Side-chain swaps in a minibinder against a bacterial Uma2 family endonuclease

The target, a Uma2 family endonuclease or possibly one domain of it: MTTSSLEREATLEDLLEFDGRAELINGEIVPMSPTGHTPVSAAAQVTASLVMWARAHGGGYAYGDGGSFLIRTPRQQVLSPDAAWWVGTPDEHAPVIRGAPVFVVEVRSTTDYGPSAERAMQRKRDLWFAAGVQVLWDVDVLRQQTIRVYRADAPESPATVRRGEVADAEPAVPGWRFAVADLFV

The starting binder, 67 residues long: NERSEEEEEEDEEFKEELVELLEEFFEENGLDPEWFKEFARVILQMSAESAEFVFEFAIRNRERLLQ

The predicted pose of the binder on its target:
């Protein structure tokens, strides 16, 4: 018996043939875990707010949880954030969005707590920032009820924005503001 | 995997119904078709569960869409 299947890194083609939602992270197809009502609702609120912003101000495209972004760090990655703001020219026939968004939103599910989860989330943030993401939100709607805002110019020094406060995605989505309380409607 | 394919088809039909309802909502309220296009694009690419929340957001925020 050989280990050739264990040595073969997965590709975009493998991801596109995968049955279910998944990401391509460092040569591995990583299935996306099911998500509950509260994280899904929260991500959708951010997505909808970005749609409103896109029409009112332009400057980019809003994406929800169905957007998959093909990036290089320099390895090929395909990541699917819970919401995003992307600046570029859409290719309506491409199966994935080429290039990193400028703003990424990741909403914690029930399995995103503890030291192992924190390391995995940090590794994914590192990939996003290496690809050119300017701002990333780590949204904790299940426990802390906060948005932890990471910015590319100080990725190890996130700011915490709490329920009752207003978050932004400067400089990625200039002028856009989001009340943390709106995650909970 | 006949059940999985049936579930995916039902989800796509559901999202298409949401888009049809949203189009009617925009027409009935005199809302800018460019808003409709942007919401429809996002709804069709999202998961069905997430798409429903975005649809509901648009309905609830009619007054903001008039501006």
């Amino acid at each position: 018996m050989t280990t050739s299947s264990l040595e073969r890194e997965a590709t975009l083609e493998d991801l596109l043939e995968f049955d279910g939602r998944a990401e391509l992270i460092n040569g591995e197809i990583v299935p996306m875990s099911p998500t509950g009502h509260t994280p899904v609702s929260a991500a959708a609120q951010v997505t909808a707010s970005l749609v409103m912003w896109a029409r009112a101000h332009g400057g980019g495209y809003a994406y929800g949880d169905g957007g998959s972004f093909l990036i290089r760090t320099p390895r090929q990655q395909v990541l699917s954030p819970d919401a995003a703001w992307w600046v570029g020219t859409p290719d309506e026939h491409a199966p994935v969005i080429r290039g990193a968004p400028v703003f990424v939103v990741e909403v914690r599910s029930t399995t995103d707590y503890g030291p192992s989860a924190e390391r995995a989330m940090q590794r994914k943030r590192d990939l996003w920032f290496a690809a050119g993401v300017q701002v990333l939100w780590d949204v904790d709607v299940l426990r802390q009820q906060t948005i932890r805002v990471y910015r590319a110019d100080a990725p190890e020094s996130p700011a915490t924005v709490r329920r009752g406060e207003v978050a932004d995605a400067e400089p990625a989505v200039p002028g856009w503001r989001f009340a943390v309380a709106d995650l909970f409607v | 995997n006949e059940r999985s394919e049936e579930e995916e088809e039902e989800d796509e039909e559901f999202k298409e119904e949401l888009v049809e309802l949203l189009e009617e909502f925009f027409e009935e309220n005199g809302l800018d078709p460019e808003w409709f296009k942007e919401f429809a694009r996002v709804i069709l690419q999202m998961s069905a569960e997430s798409a429903e929340f975005v649809f509901e957001f648009a309905i609830r925020n009619r007054e903001r869409l008039l501006q």

The site combined a helical stretch of the target, from His37 to Ala56, with a strand at Tyr61 to Tyr63 and the following loop, which held Asp65. The binder met it mainly with its second and third helices and the loop between them. All structures and outcomes here reflect how a prediction model saw the interface, and none was measured in a laboratory. Each design made one swap in the baseline, the best binder up to that point.

1. Swapping glutamate 2 to glycine was predicted to be tolerated, and the starting binder remained the baseline. Neither residue, at the tip of the first helix, made steady contact with the target.

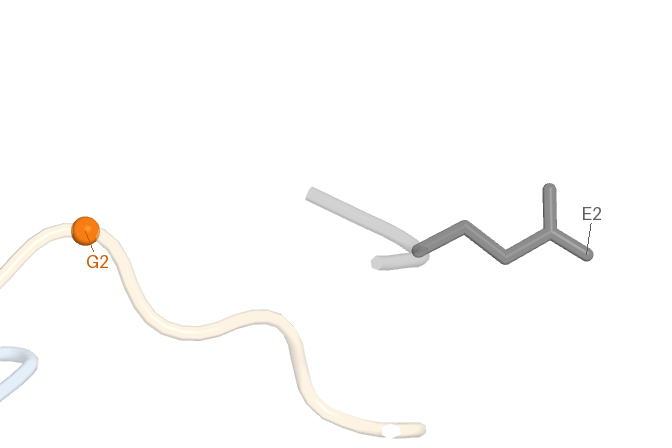
Glutamate 2 to glycine, with the old binder overlaid on the new pose and the old side chain gray, the new residue orange and no target residue (blue in these close-ups) near enough to draw. Here and below, any dashes link polar atoms that lie close in one sampled model; the text goes by what most predictions agree on, which may be fewer bonds.

2. Phenylalanine 39 to methionine, in the second helix, was computed to be strongly unfavorable. The ring had rested against target Val51 and Met52, whereas methionine reached only Val51. A slim, flexible chain probably covered this hydrophobic patch less well.

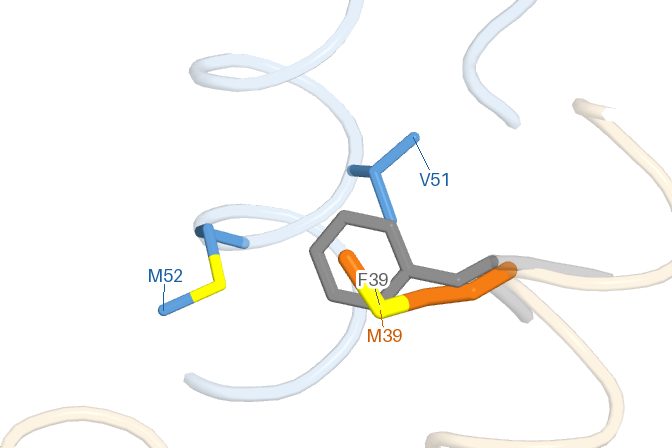
Phenylalanine 39 to methionine, beside target Val51 and Met52.

3. Changing tryptophan 35 to tyrosine was expected to enhance affinity, and this design became the baseline. Tyrosine kept the second helix against target Met52 and Arg55, while binder Phe39 gained a contact with target Ala48. The smaller ring may have let its neighbor settle closer.

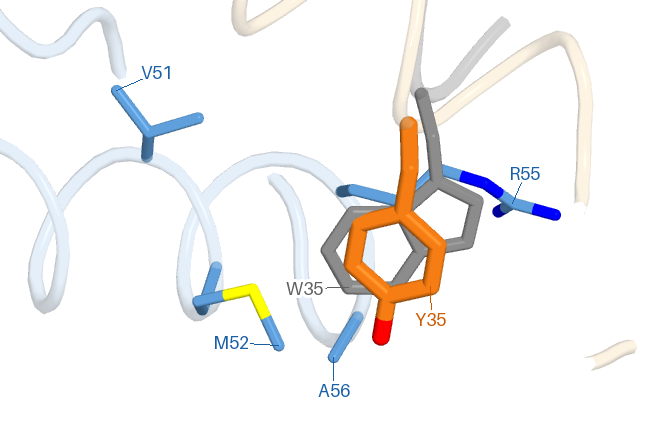
Tryptophan 35 to tyrosine, with target Val51, Met52, Arg55 and Ala56.

4. Methionine 46 to tyrosine was predicted to be severely damaging. From the binder's loop, methionine had lain against target Thr47 and Gly64. The variant could not be placed reliably, so its contacts were unknown, but a rigid ring may not have fitted where a flexible chain did.

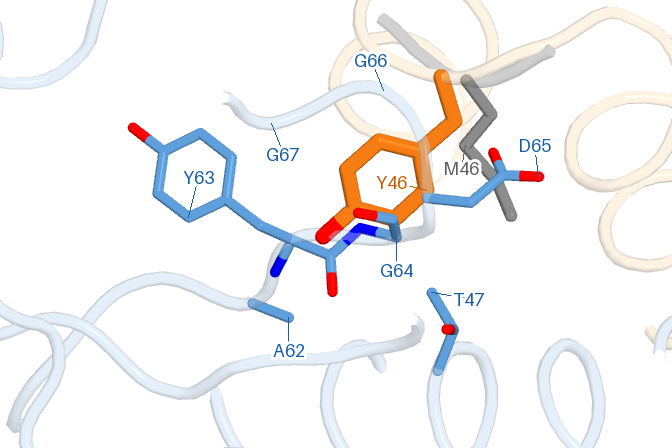
Methionine 46 to tyrosine, overlaid on the earlier pose near target Thr47 and Ala62 to Gly67.

5. With phenylalanine 57 to aspartate, in the third helix, affinity was expected to fall sharply. Phenylalanine had covered target Ala48 and Met52. Aspartate kept Ala48 and hydrogen-bonded to target Gln45 but lost Met52, while binder Val54 picked up target Thr47. These gains apparently could not repay replacing a hydrophobic ring with a charge that is costly to strip of water.

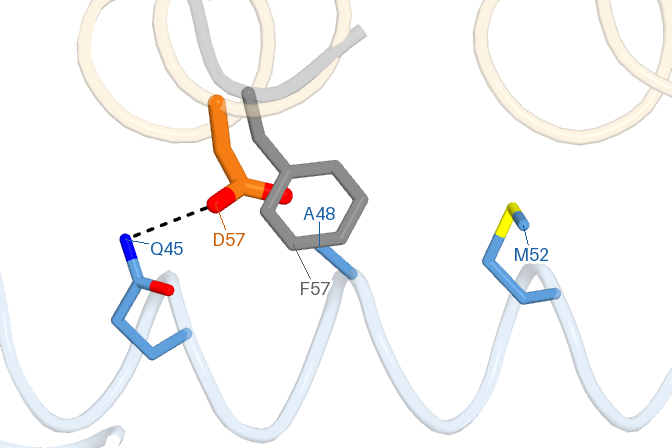
Phenylalanine 57 to aspartate, with target Gln45, Ala48 and Met52.

6. The swap of phenylalanine 53 to alanine was computed to be unfavorable. This third-helix ring had spanned target His37, Val40, Ser41 and Ala44, and alanine only grazed Ala44. Binder Val54 and Phe57 gained contacts with target Thr47 and Gln45, respectively, but a lone methyl probably left too much space unfilled.

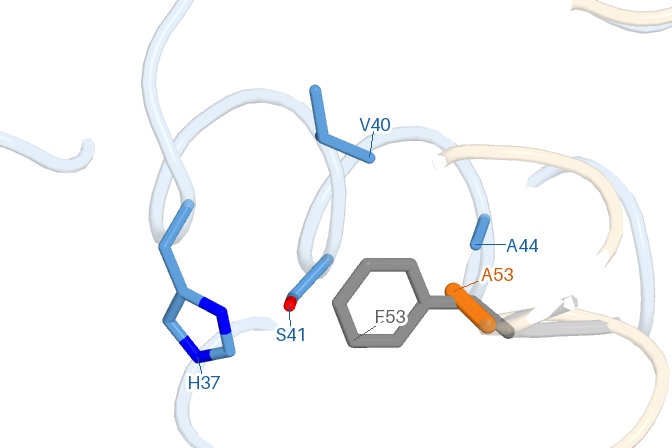
Phenylalanine 53 to alanine, facing target His37, Val40, Ser41 and Ala44.

7. Phenylalanine 53 to tyrosine was predicted to be neutral, so the baseline stood. Tyrosine preserved the ring's contacts and added a hydrogen bond to target His37. That bond may simply have replaced those the hydroxyl would make with water.

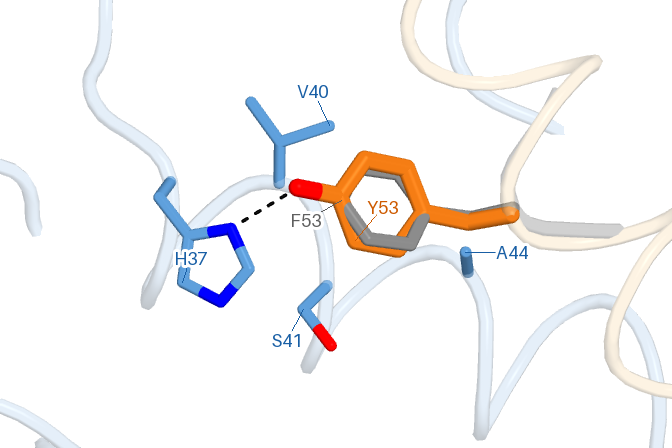
Phenylalanine 53 to tyrosine, facing target His37, Val40, Ser41 and Ala44.

8. Replacing valine 42 with histidine was computed to be highly unfavorable. Valine had sat in the second helix against target Val51, and the histidine design yielded no trustworthy binding pose. A larger, polar ring plausibly suited this hydrophobic spot poorly.

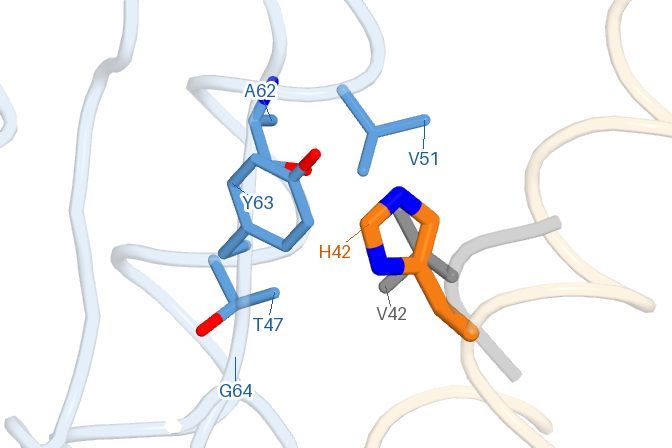
Valine 42 to histidine, near target Thr47, Val51, Ala62, Tyr63 and Gly64.

9. Arginine 41 to methionine was expected to reduce affinity greatly. Arginine had reached from the second helix to lie against target Tyr61 and hydrogen-bond to the backbone of Ala62. Methionine, whose side chain cannot donate such a bond, held no lasting contact.

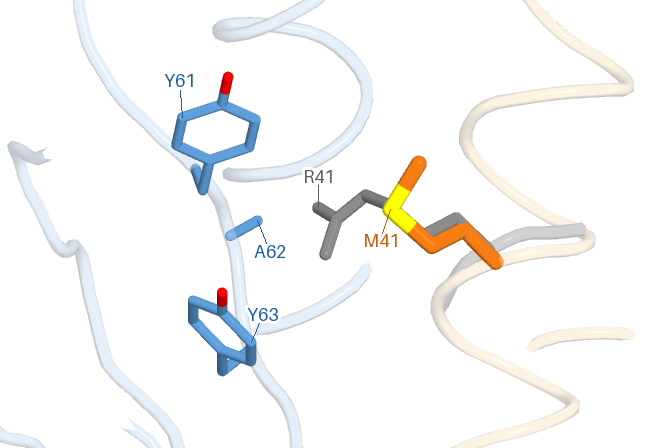
Arginine 41 to methionine, beside target Tyr61, Ala62 and Tyr63.

10. For glutamine 45 to methionine, the computed outcome was essentially unchanged, and glutamine stayed. Both side chains leaned from the second helix onto target Tyr63, suggesting that this contact did not need the amide.

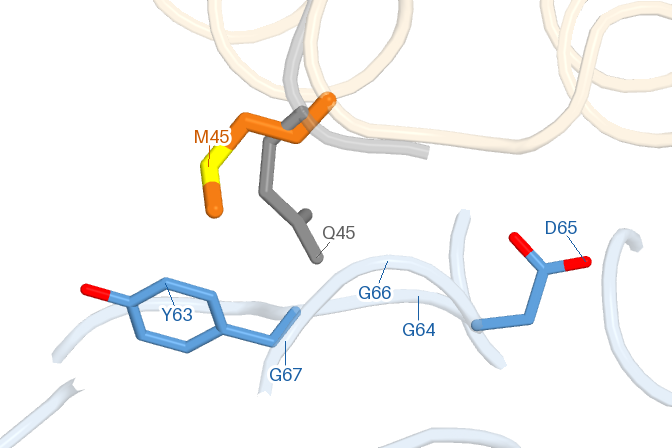
Glutamine 45 to methionine, near target Tyr63, Asp65 and the surrounding glycines.

11. Arginine 41 to leucine was predicted to be damaging. Like methionine, leucine lost both target Tyr61 and the bond to Ala62, which suggested that the strand needed a long hydrogen-bond donor. The contacts did not explain why leucine fared less badly.

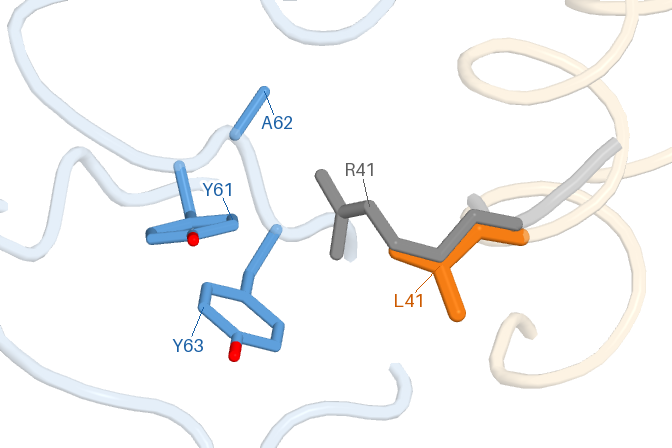
Arginine 41 to leucine, beside target Tyr61, Ala62 and Tyr63.

12. Swapping glutamate 34 to arginine was predicted to be tolerated, without displacing the baseline. Either second-helix residue lay against target Arg55. Glutamate had formed no salt bridge there, unlike binder Asp32, which may be why reversing the charge mattered so little.

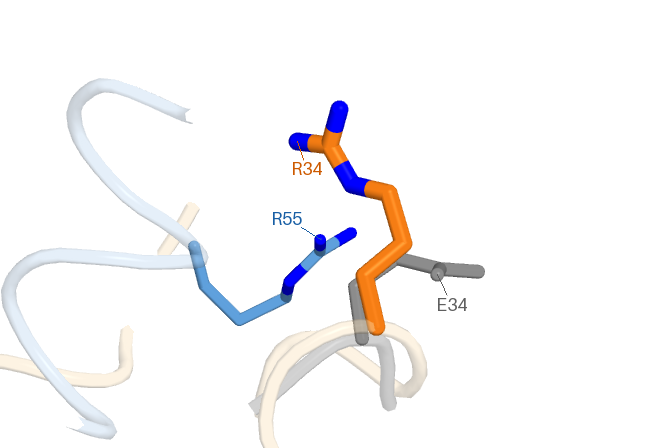
Glutamate 34 to arginine, next to target Arg55.

13. Phenylalanine 53 to valine was computed to be favorable, and it joined Tyr35 in a new baseline. Valine kept target Ser41 and Ala44 but gave up His37 and Val40, and binder Glu49 now hydrogen-bonded to His37. Binder Phe39 and Met46 lost their respective contacts with target Ala48 and Gly64. Valine perhaps filled space that alanine had left empty while giving Glu49 more room than either ring.

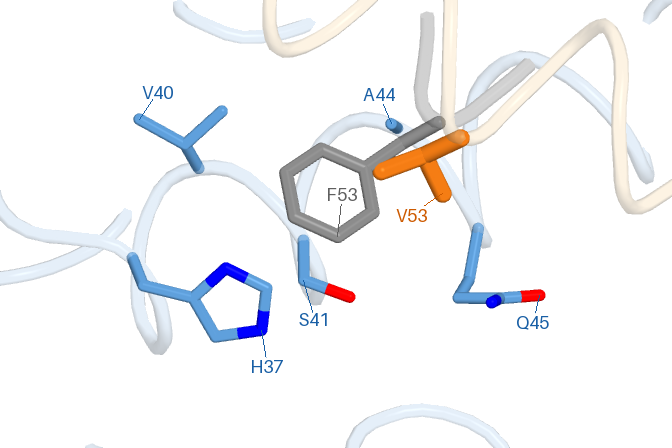
Phenylalanine 53 to valine, with target His37, Val40, Ser41, Ala44 and Gln45.

14. A large drop in affinity was expected from serine 50 to valine, in the third helix. Serine had hydrogen-bonded to target Asp65, while valine merely pressed against Asp65, Val40 and Ala44, probably leaving the carboxylate short of a partner. Binder Glu49 lost its bond to target His37, and Val53 lost target Ser41. Binder Phe39 regained target Ala48 and the backbone of Met46 bonded to target Arg21, but binder Lys15 also came near that like-charged arginine.

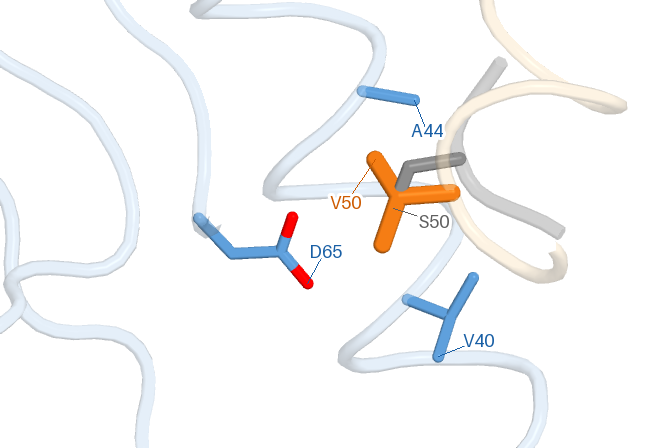
Serine 50 to valine, with target Val40, Ala44 and Asp65.

15. Glutamate 8 to lysine was computed to be neutral and was not kept. In the baseline, this first-helix glutamate had no steady target partner, whereas lysine formed a salt bridge with target Asp19. Such peripheral ion pairs often add little because water screens them.

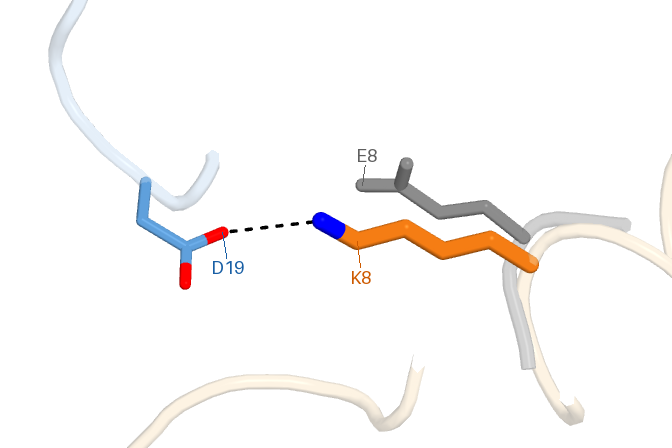
Glutamate 8 to lysine, opposite target Asp19.

16. Changing arginine 64 to glutamate, late in the third helix, was expected to leave affinity about the same, and arginine stayed. It had rested on target Met52, which glutamate only brushed. Binder Tyr35, Phe57 and Leu65 probably covered that methionine well enough.

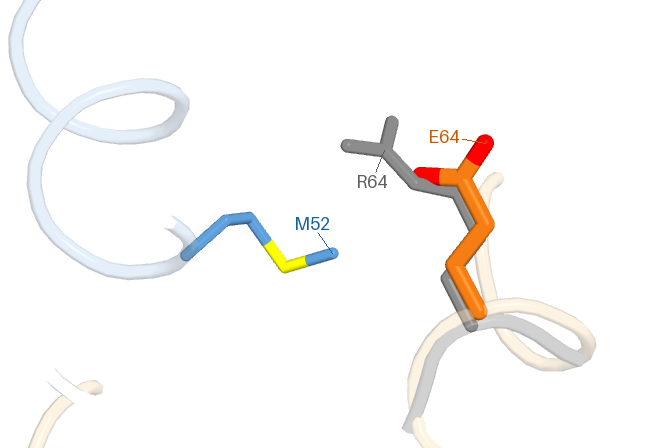
Arginine 64 to glutamate, beside target Met52.

17. Arginine 3 to leucine was predicted to be tolerated, leaving the baseline in place. Neither first-helix residue engaged the target steadily, and a contact that reappeared between binder Gln45 and target Tyr63 brought no clear gain.

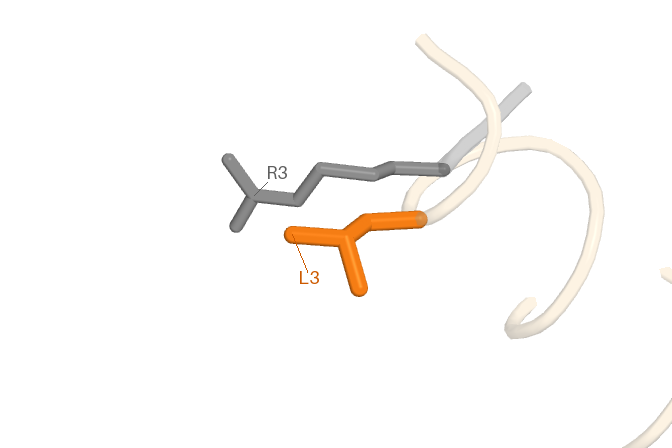
Arginine 3 to leucine, with no target residue close enough to draw.

The best design overall carried tryptophan 35 to tyrosine and phenylalanine 53 to valine: NERSEEEEEEDEEFKEELVELLEEFFEENGLDPEYFKEFARVILQMSAESAEVVFEFAIRNRERLLQ

It was computed to be far more favorable than the starting binder, and its interface was predicted with confidence.

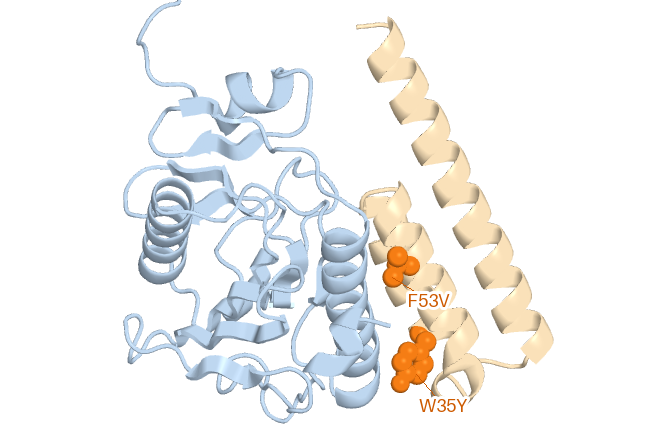
The final complex, with the target pale blue, the binder pale orange and the changed side chains at positions 35 and 53 as orange spheres.

Taken together, the predictions favored hydrophobic cover for the target's helix. Binder Phe39 and Phe57 supplied rings over target Ala48, Val51 and Met52, Val42 met target Val51, and a flexible Met46 lay on target Thr47. Larger was not always better: tyrosine was preferred to tryptophan at binder position 35, and valine to either ring tried at 53, where alanine appeared too small.

The predictions also favored hydrogen-bond donors at the target's strand and loop: binder Arg41 for the Ala62 backbone, and Ser50 for Asp65, which binder Ser47 also bonded in the models. They disfavored nonpolar replacements at binder positions 41 and 50, the bulkier rings tried at 42 and 46, a slimmer chain at 39 and a negative charge at 57. The swaps at binder positions 2, 3, 8, 34, 45 and 64 made little predicted difference, even when one added a salt bridge.